# Design review of an antibody Fv against holo-[acyl-carrier-protein] synthase

The binder covers a mostly helical surface of holo-[acyl-carrier-protein] synthase from Chloroflexota, where several arginines lie among hydrophobic side chains next to a short, acidic stretch of strand.

Target sequence: MLRCGIDMIEHERVAAGIERLGERFLNRFFTPGERTDCEDAPHRLAARLAGKEAVAKALGTGIGDVRWVDIEIRVDNPRKRPTLHLHGNAAKLSTEMGLTQWDISLCHTNEYASAMAVAMGSPLQTP

Starting heavy and light variable domains: VH: QVQLVQSGAEVKKPGASVKVSCKAFGYTFTDYLIHWVRQAPGQGLEWVGWINPDNGKSNYAQKFQGRVTMTRDTSISTAYMELSRLRSDDTAVYYCARLDIYIFAFDIWGQGTMVTVSS VL: DIQMTQSPSSVSASVGDRVTIACRASESIYGLLNWYQQRPGKAPQLLIYAASSLHSGVPSRFSGSGSGTDFTLTINSLQPEDFATYYCQQDSFLTLTFGGGTKLEIK

Predicted starting complex, target first:
Amino acid sequence: MLRCGIDMIEHERVAAGIERLGERFLNRFFTPGERTDCEDAPHRLAARLAGKEAVAKALGTGIGDVRWVDIEIRVDNPRKRPTLHLHGNAAKLSTEMGLTQWDISLCHTNEYASAMAVAMGSPLQTP
Amino acid sequence: QVQLVQSGAEVKKPGASVKVSCKAFGYTFTDYLIHWVRQAPGQGLEWVGWINPDNGKSNYAQKFQGRVTMTRDTSISTAYMELSRLRSDDTAVYYCARLDIYIFAFDIWGQGTMVTVSS
Amino acid sequence: DIQMTQSPSSVSASVGDRVTIACRASESIYGLLNWYQQRPGKAPQLLIYAASSLHSGVPSRFSGSGSGTDFTLTINSLQPEDFATYYCQQDSFLTLTFGGGTKLEIK
């Protein structure tokens, strides 16, 4: 099985969320680690949000049952490469679908951020 | 017992202004945004804008920029919406609604205030 | 601004029927899609938030689904009290918009 997702978002949408709700917005959509990695910069946070949507598309689910913070994208390694960490219902769904390998790539311009997620594995069989 | 109670119906002439109030009960007023939504007779819902009661910041839909002002009085847990230079197509029911910040939805609505603009 | 296209604009159905209402966004709204029910003469009431989560006290015959740009509200086994107008609503962080509404009439 091979799954992918792609998404793009304006930095301004994230900046508006911060302006409207401040810390409540940031904590609703981003983990403490993501906020640290991004230094709360809207253009960096936008890349994470695009990445979370790309992962949700690859899983074939809406965000409703999967929390935004269940899809964590860290850049905390010496090579500054994004790494994907699934938690809670996102991890459960990925396991149930047999998706065992993930990769993610982030990009941004002055106005937009984008992300692509790819997942591979074999569907689990039930007896 | 959480509720929003709005001021009564208003009849105005074109060119006038109207100020609608929305009083909050049963929760901490400054913890939630108040949004304003209107509905012309027989029509759908239209977002007007929001106010943050904690700091008084507001944001308006582009259609209403320059004609709407949203304010609040935290001492009486009341939000206000003032619409100026009224026209007949401003005739509508005006609702205030509380945004629940955990679900990003309007979980509590006022009863609505009918504003009629006629010559 | 993000446009919300809601369809159909009206539907007639009988008690016990299954009804599906669609809502389409002009760009991704990240699952921030809510559904409201408005009975005649009343303020709207929240049914579903975050595309698929039932609000407290809403009967289980209501369900929502969708992601990205395409969303649906489904009422399984329509009841007489479900006669109302239904609205979808998006929150894109910048602006909020409502769908045009779907009036559900009981045959």

All structures here are computer models, and every effect on binding is predicted from them rather than measured. Residues are numbered sequentially along each chain, not by an antibody scheme. Binder residues are marked heavy or light, and all others belong to the target. Each design is made from, and compared with, the best so far, called the parent sequence.

Design 1. Heavy Ile101→Phe leaves predicted binding about the same. This CDR-H3 side chain rests against target Leu21 and Arg24 in both forms, so the larger ring finds no new partner. The parent sequence keeps isoleucine.

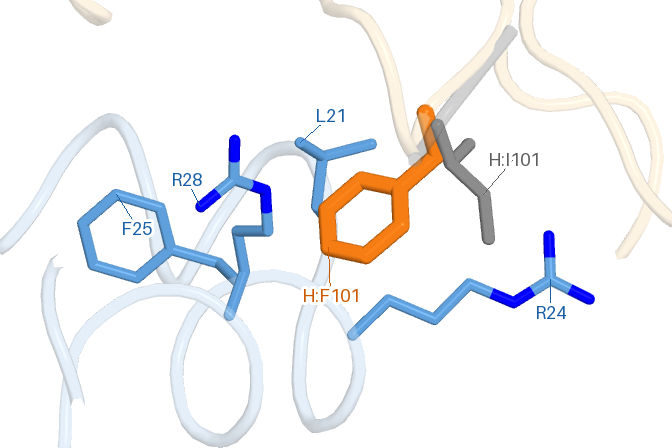
Heavy Ile101→Phe, with the old side chain in gray, the new one in orange, and target Leu21, Arg24, Phe25 and Arg28 in blue. These views use one predicted model apiece and draw its polar contacts as dashes; the description keeps to bonds found in a majority of the models.

Design 2. Light Phe93→Gly is predicted to diminish binding and is not kept. In the parent sequence, this CDR-L3 ring lies against target Arg13, Phe25 and Phe29. The glycine variant cannot be placed reliably on the target, so the loss of that packing is only a likely explanation.

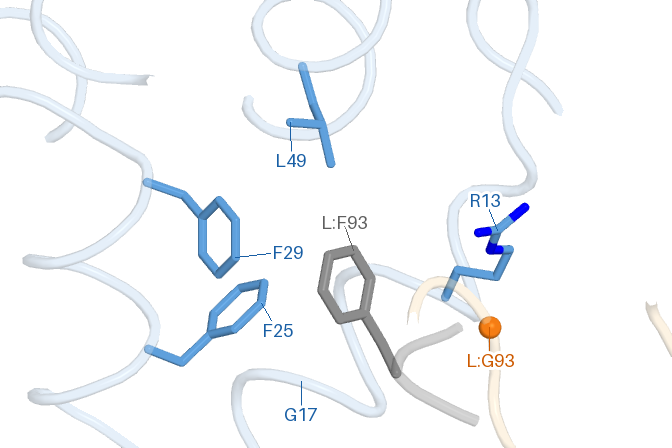
Light Phe93→Gly, laid onto the parent's pose, with target Arg13, Phe25 and Phe29.

Design 3. Heavy Tyr102→Asp is predicted to boost binding. This CDR-H3 position keeps its backbone hydrogen bond with target Arg28 and adds a salt bridge to Arg24, which suggests that an acid suits this basic patch. Elsewhere, light Tyr30 gains a backbone hydrogen bond with Trp68, while heavy Asp31 loses one with Arg24. The design becomes the parent sequence.

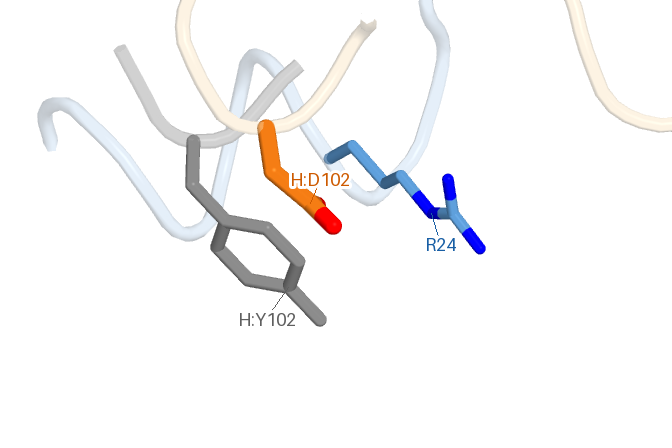
Heavy Tyr102→Asp beside target Arg24.

Design 4. Heavy Ile101→Leu gives a predicted gain and is carried forward. Isoleucine touches target Leu21 and Arg24, whereas leucine touches only Arg24. Its different branching may fit the loop better, but the contacts do not explain the gain.

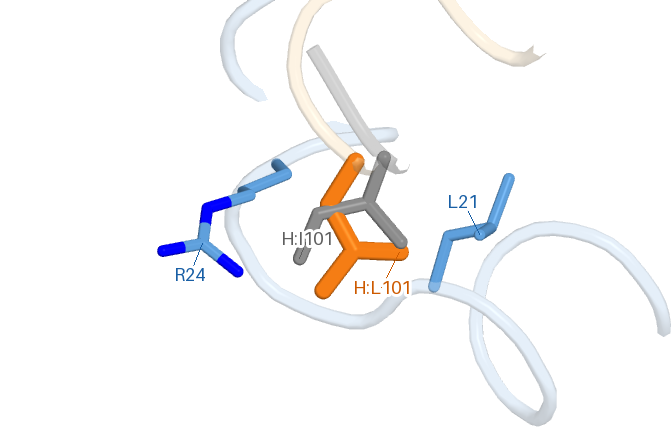
Heavy Ile101→Leu with target Leu21 and Arg24.

Design 5. Heavy Asp102→Glu with light Tyr30→Val gives a large predicted loss, and neither is kept. The CDR-L1 tyrosine hydrogen-bonds to target Asp7 and nestles among Asp7, Ile9, Arg13, Leu49, Glu53 and Trp68. Valine reaches only Ile9, Leu49 and Trp68 and makes no hydrogen bonds to the target. Heavy Glu102 retains the backbone bond with Arg28, so the missing tyrosine is the likelier cause, although the two mutations are not tested separately.

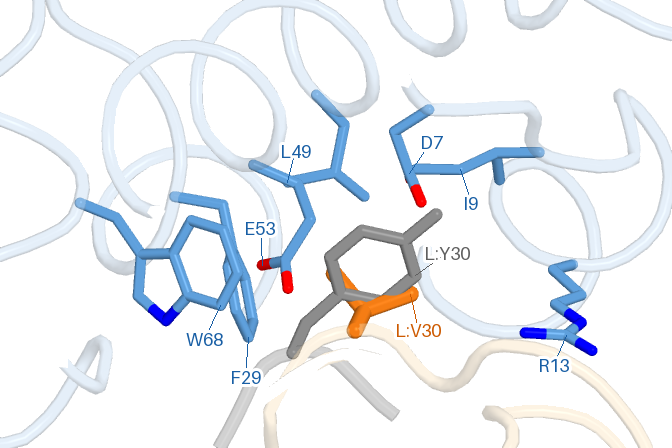
Light Tyr30→Val among target Asp7, Ile9, Arg13, Leu49, Glu53 and Trp68.

Design 6. With light Tyr30→Leu and light Ser92→Asn, the design is expected to be a much weaker binder. Leucine meets target Ile9, Leu49, Glu53 and Trp68, but it misses Arg13 and has no hydroxyl to offer Asp7. In CDR-L3, asparagine preserves serine's backbone hydrogen bond with Arg13. Hydrophobic bulk alone seems a poor substitute for tyrosine, though asparagine may share the cost. The parent sequence stands.

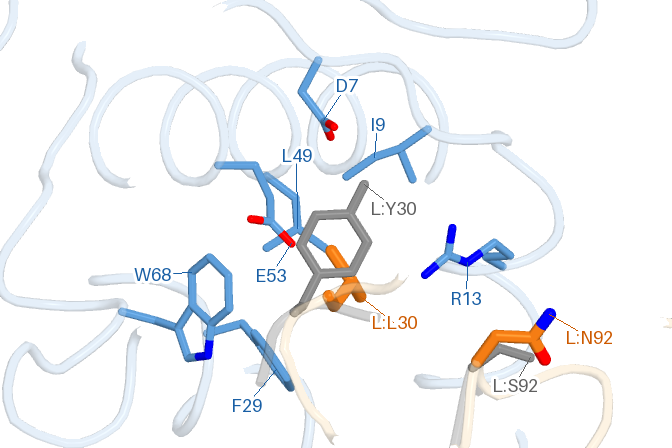
Light Tyr30→Leu and light Ser92→Asn with target Asp7, Ile9, Arg13, Leu49, Glu53 and Trp68.

Design 7. Light Ser28→Asp is predicted to diminish binding and is dropped. The CDR-L1 serine hydrogen-bonds to target Asp7 and Glu53. Aspartate keeps the backbone bond with Arg13 but loses those two bonds and brings a negative charge close to both acids, which probably repel it.

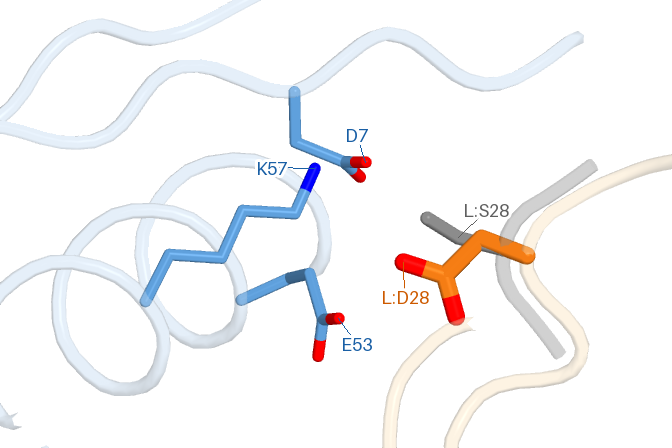
Light Ser28→Asp near target Asp7, Glu53 and Lys57.

Design 8. Heavy Trp50→Asp brings a predicted loss. The CDR-H2 tryptophan lies against target Arg20, and aspartate replaces that contact with a salt bridge. Heavy Leu33 also loses its contact with Arg20. A broad ring against this arginine appears to be worth more than another charge, perhaps because light Asp91 already pairs with it. Tryptophan stays.

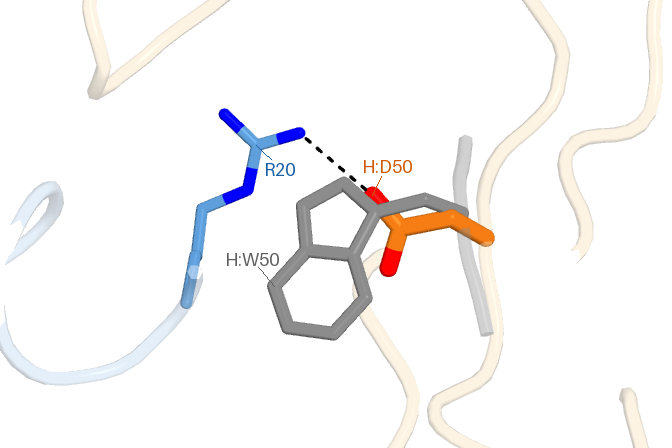
Heavy Trp50→Asp beside target Arg20.

Design 9. Light Phe93→Glu is predicted to diminish binding sharply and is set aside. In the current parent sequence, the ring contacts target Arg13, Phe25, Phe29 and Leu49. The variant yields no dependable model of the complex, but a carboxylate would plausibly be costly in such hydrophobic surroundings.

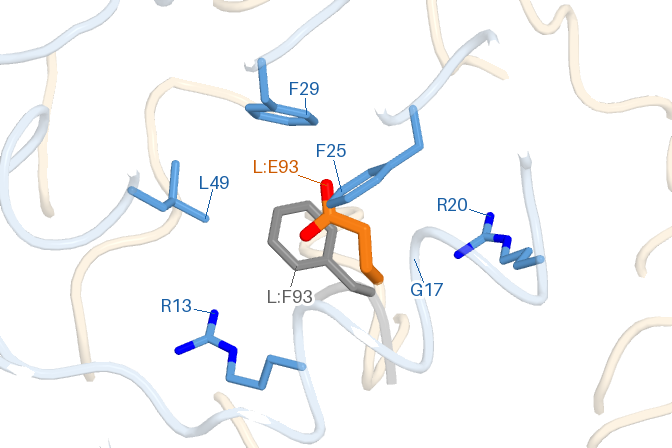
Light Phe93→Glu with target Arg13, Phe25, Phe29 and Leu49.

Design 10. Light Ser92→Tyr produces a large predicted loss, so serine stays. The serine engages target Arg13 through a backbone hydrogen bond. The variant's placement is too uncertain to assign new contacts, though there may be too little room for a ring.

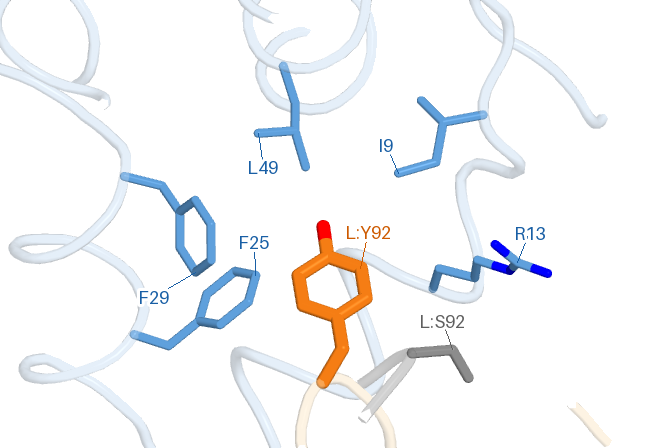
Light Ser92→Tyr with target Ile9, Arg13, Phe25, Phe29 and Leu49.

Design 11. Combining heavy Leu101→Glu and light Tyr30→Arg is expected to make a much weaker binder. Each forms a salt bridge, glutamate with target Arg24 and arginine with Asp7. However, the arginine gives up tyrosine's packing against Asp7, Arg13, Leu49 and Glu53, and light Ser92 loses its backbone bond with Arg13. The new charge pairs apparently fail to offset the lost fit, though neither mutation can be blamed alone. Both are dropped.

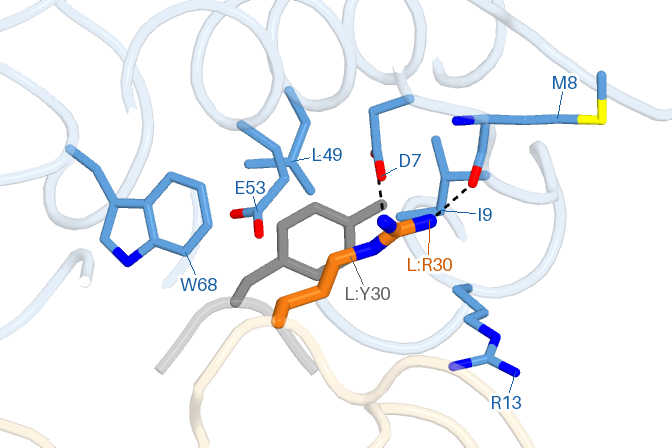
Light Tyr30→Arg among target Asp7, Met8, Ile9, Arg13, Leu49, Glu53 and Trp68.

Design 12. Heavy His35→Phe with light Leu96→Ile is predicted to boost binding. The CDR-H1 histidine only grazes target Arg20, whereas phenylalanine settles against it. Light position 96, in CDR-L3, remains at the fringe of that arginine. Elsewhere, heavy Lys57 gains a salt bridge to Glu19, light Phe93 trades Leu49 for Ala16, and light Ser28 loses its bond to Glu53. This comparison cannot divide the credit, and both mutations enter the parent sequence.

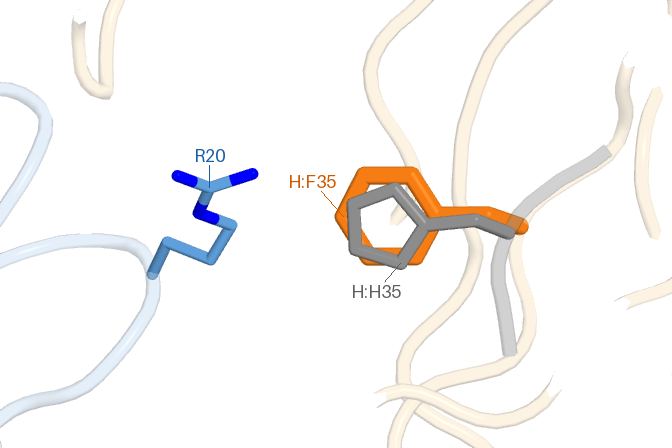
Heavy His35→Phe beside target Arg20.

Design 13. Heavy Phe104→Ile makes no appreciable difference to predicted binding. The CDR-H3 ring spans target Leu21, Arg24 and Arg28, while isoleucine touches only Leu21. That contact may be enough, or a backbone hydrogen bond gained between heavy Asp102 and Arg28 may compensate. The parent sequence is unchanged.

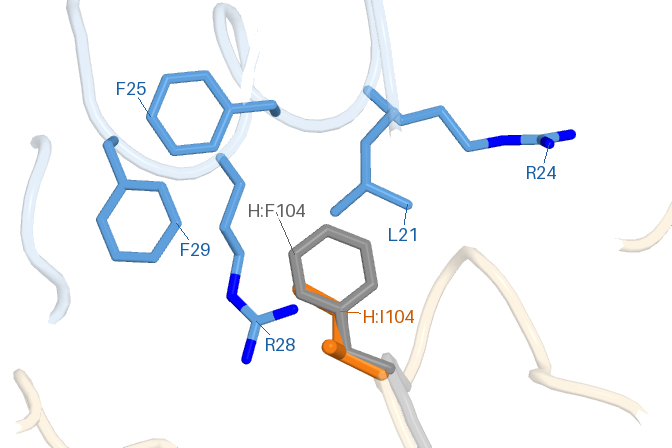
Heavy Phe104→Ile with target Leu21, Arg24 and Arg28.

Design 14. Heavy Phe35→His together with heavy Phe104→Ile is predicted to be roughly neutral and is not adopted. Histidine largely withdraws from target Arg20, and isoleucine again holds only Leu21. The light chain may make up the difference, as light Ser28 regains its bond to Glu53 and light Phe93 adds contact with Leu49 and a backbone hydrogen bond with Arg20.

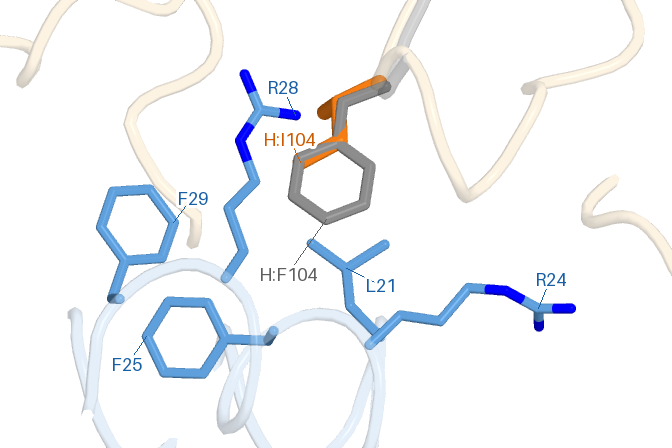
Heavy Phe104→Ile in design 14, with target Leu21, Arg24 and Arg28.

Design 15. Heavy Trp50→Tyr with light Ser92→Trp gives a large predicted loss. The tyrosine makes no lasting contact with the target, and heavy Leu33 and heavy Phe35 also come away from Arg20. The new light-chain tryptophan leans on Ile9 and Arg13 but lacks serine's backbone hydrogen bond. Either the loosened packing around Arg20 or the added bulk in CDR-L3 could be responsible, and neither mutation is kept.

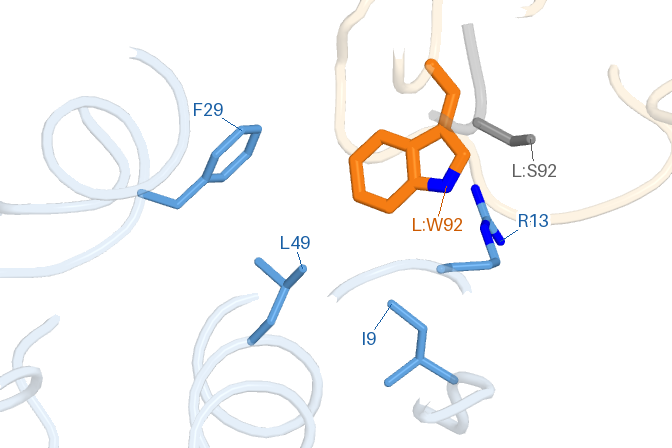
Light Ser92→Trp with target Ile9, Arg13, Phe29 and Leu49.

Design 16. Heavy Phe35→His alone leaves predicted binding essentially level, and the parent sequence stands. Packing against target Arg20 fades at this position, while light Phe93 gains a backbone hydrogen bond with that arginine. Because light Ile96 is still present, it may account for more of design 12's gain than the phenylalanine does, although its marginal contact does not show how.

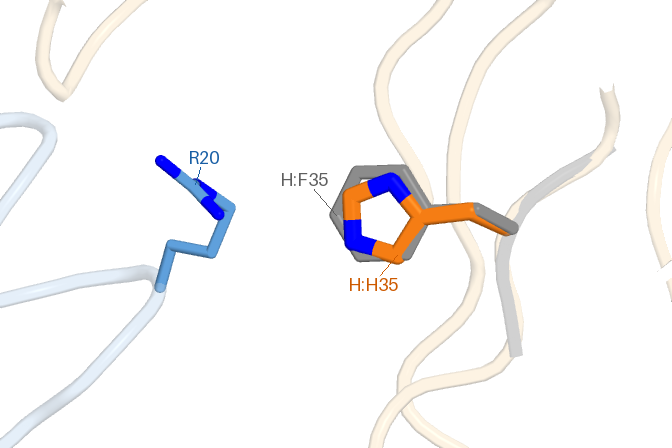
Heavy Phe35→His beside target Arg20.

Design 17. Heavy Phe104→Glu is expected to give a weaker binder and is not kept. Glutamate still touches target Leu21 and Arg28 and forms a salt bridge with the latter, but it loses Arg24. Since isoleucine also loses Arg24 without penalty, the likelier cost is placing a charge against hydrophobic Leu21.

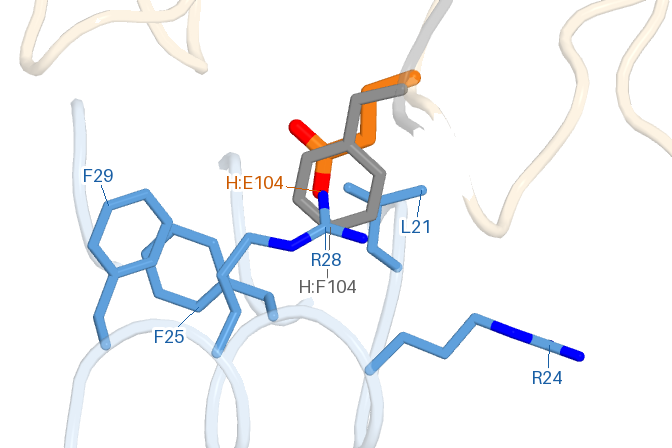
Heavy Phe104→Glu with target Leu21, Arg24 and Arg28.

Design 12 is the best overall and is predicted to be a much stronger binder than the starting Fv. It carries heavy His35→Phe, heavy Ile101→Leu, heavy Tyr102→Asp and light Leu96→Ile, and its interface is modelled with confidence.

Final sequences: VH: QVQLVQSGAEVKKPGASVKVSCKAFGYTFTDYLIFWVRQAPGQGLEWVGWINPDNGKSNYAQKFQGRVTMTRDTSISTAYMELSRLRSDDTAVYYCARLDLDIFAFDIWGQGTMVTVSS VL: DIQMTQSPSSVSASVGDRVTIACRASESIYGLLNWYQQRPGKAPQLLIYAASSLHSGVPSRFSGSGSGTDFTLTINSLQPEDFATYYCQQDSFLTITFGGGTKLEIK

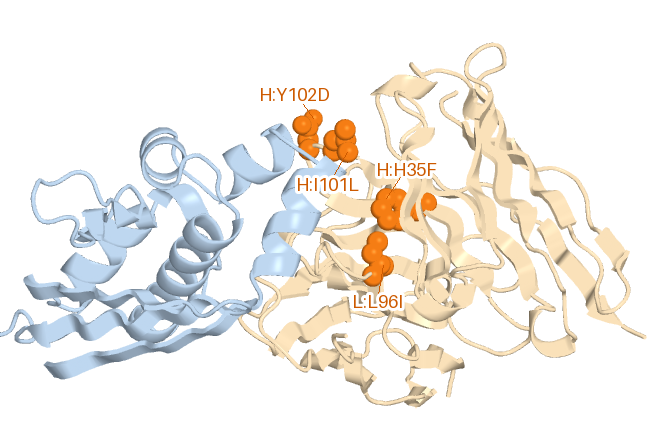
The whole final complex, with the target in pale blue, the binder in pale orange, and side chains that differ from the start as orange spheres.

On the light chain, the predictions favor two aromatic anchors. Light Tyr30 combines broad packing around target Ile9, Leu49 and Trp68 with a hydrogen bond to Asp7. Every design replacing it shows a large predicted loss, though each also carries a second mutation. Light Phe93 covers the hydrophobic patch at Phe25 and Phe29, where neither glycine nor glutamate serves. Beside these anchors, small serines are preferred at light positions 28 and 92, both making backbone hydrogen bonds with Arg13.

On the heavy chain, the models favor tryptophan at position 50 against target Arg20, leucine at 101 and aspartate at 102 against Arg24, and a hydrophobic residue at 104 against Leu21, either phenylalanine or isoleucine. With isoleucine at light position 96, heavy position 35 accepts histidine or phenylalanine. The predictions argue against an acid near target Asp7 and Glu53, a bulky ring at light position 92, and trading hydrophobic packing for a salt bridge, even on a surface so rich in arginine.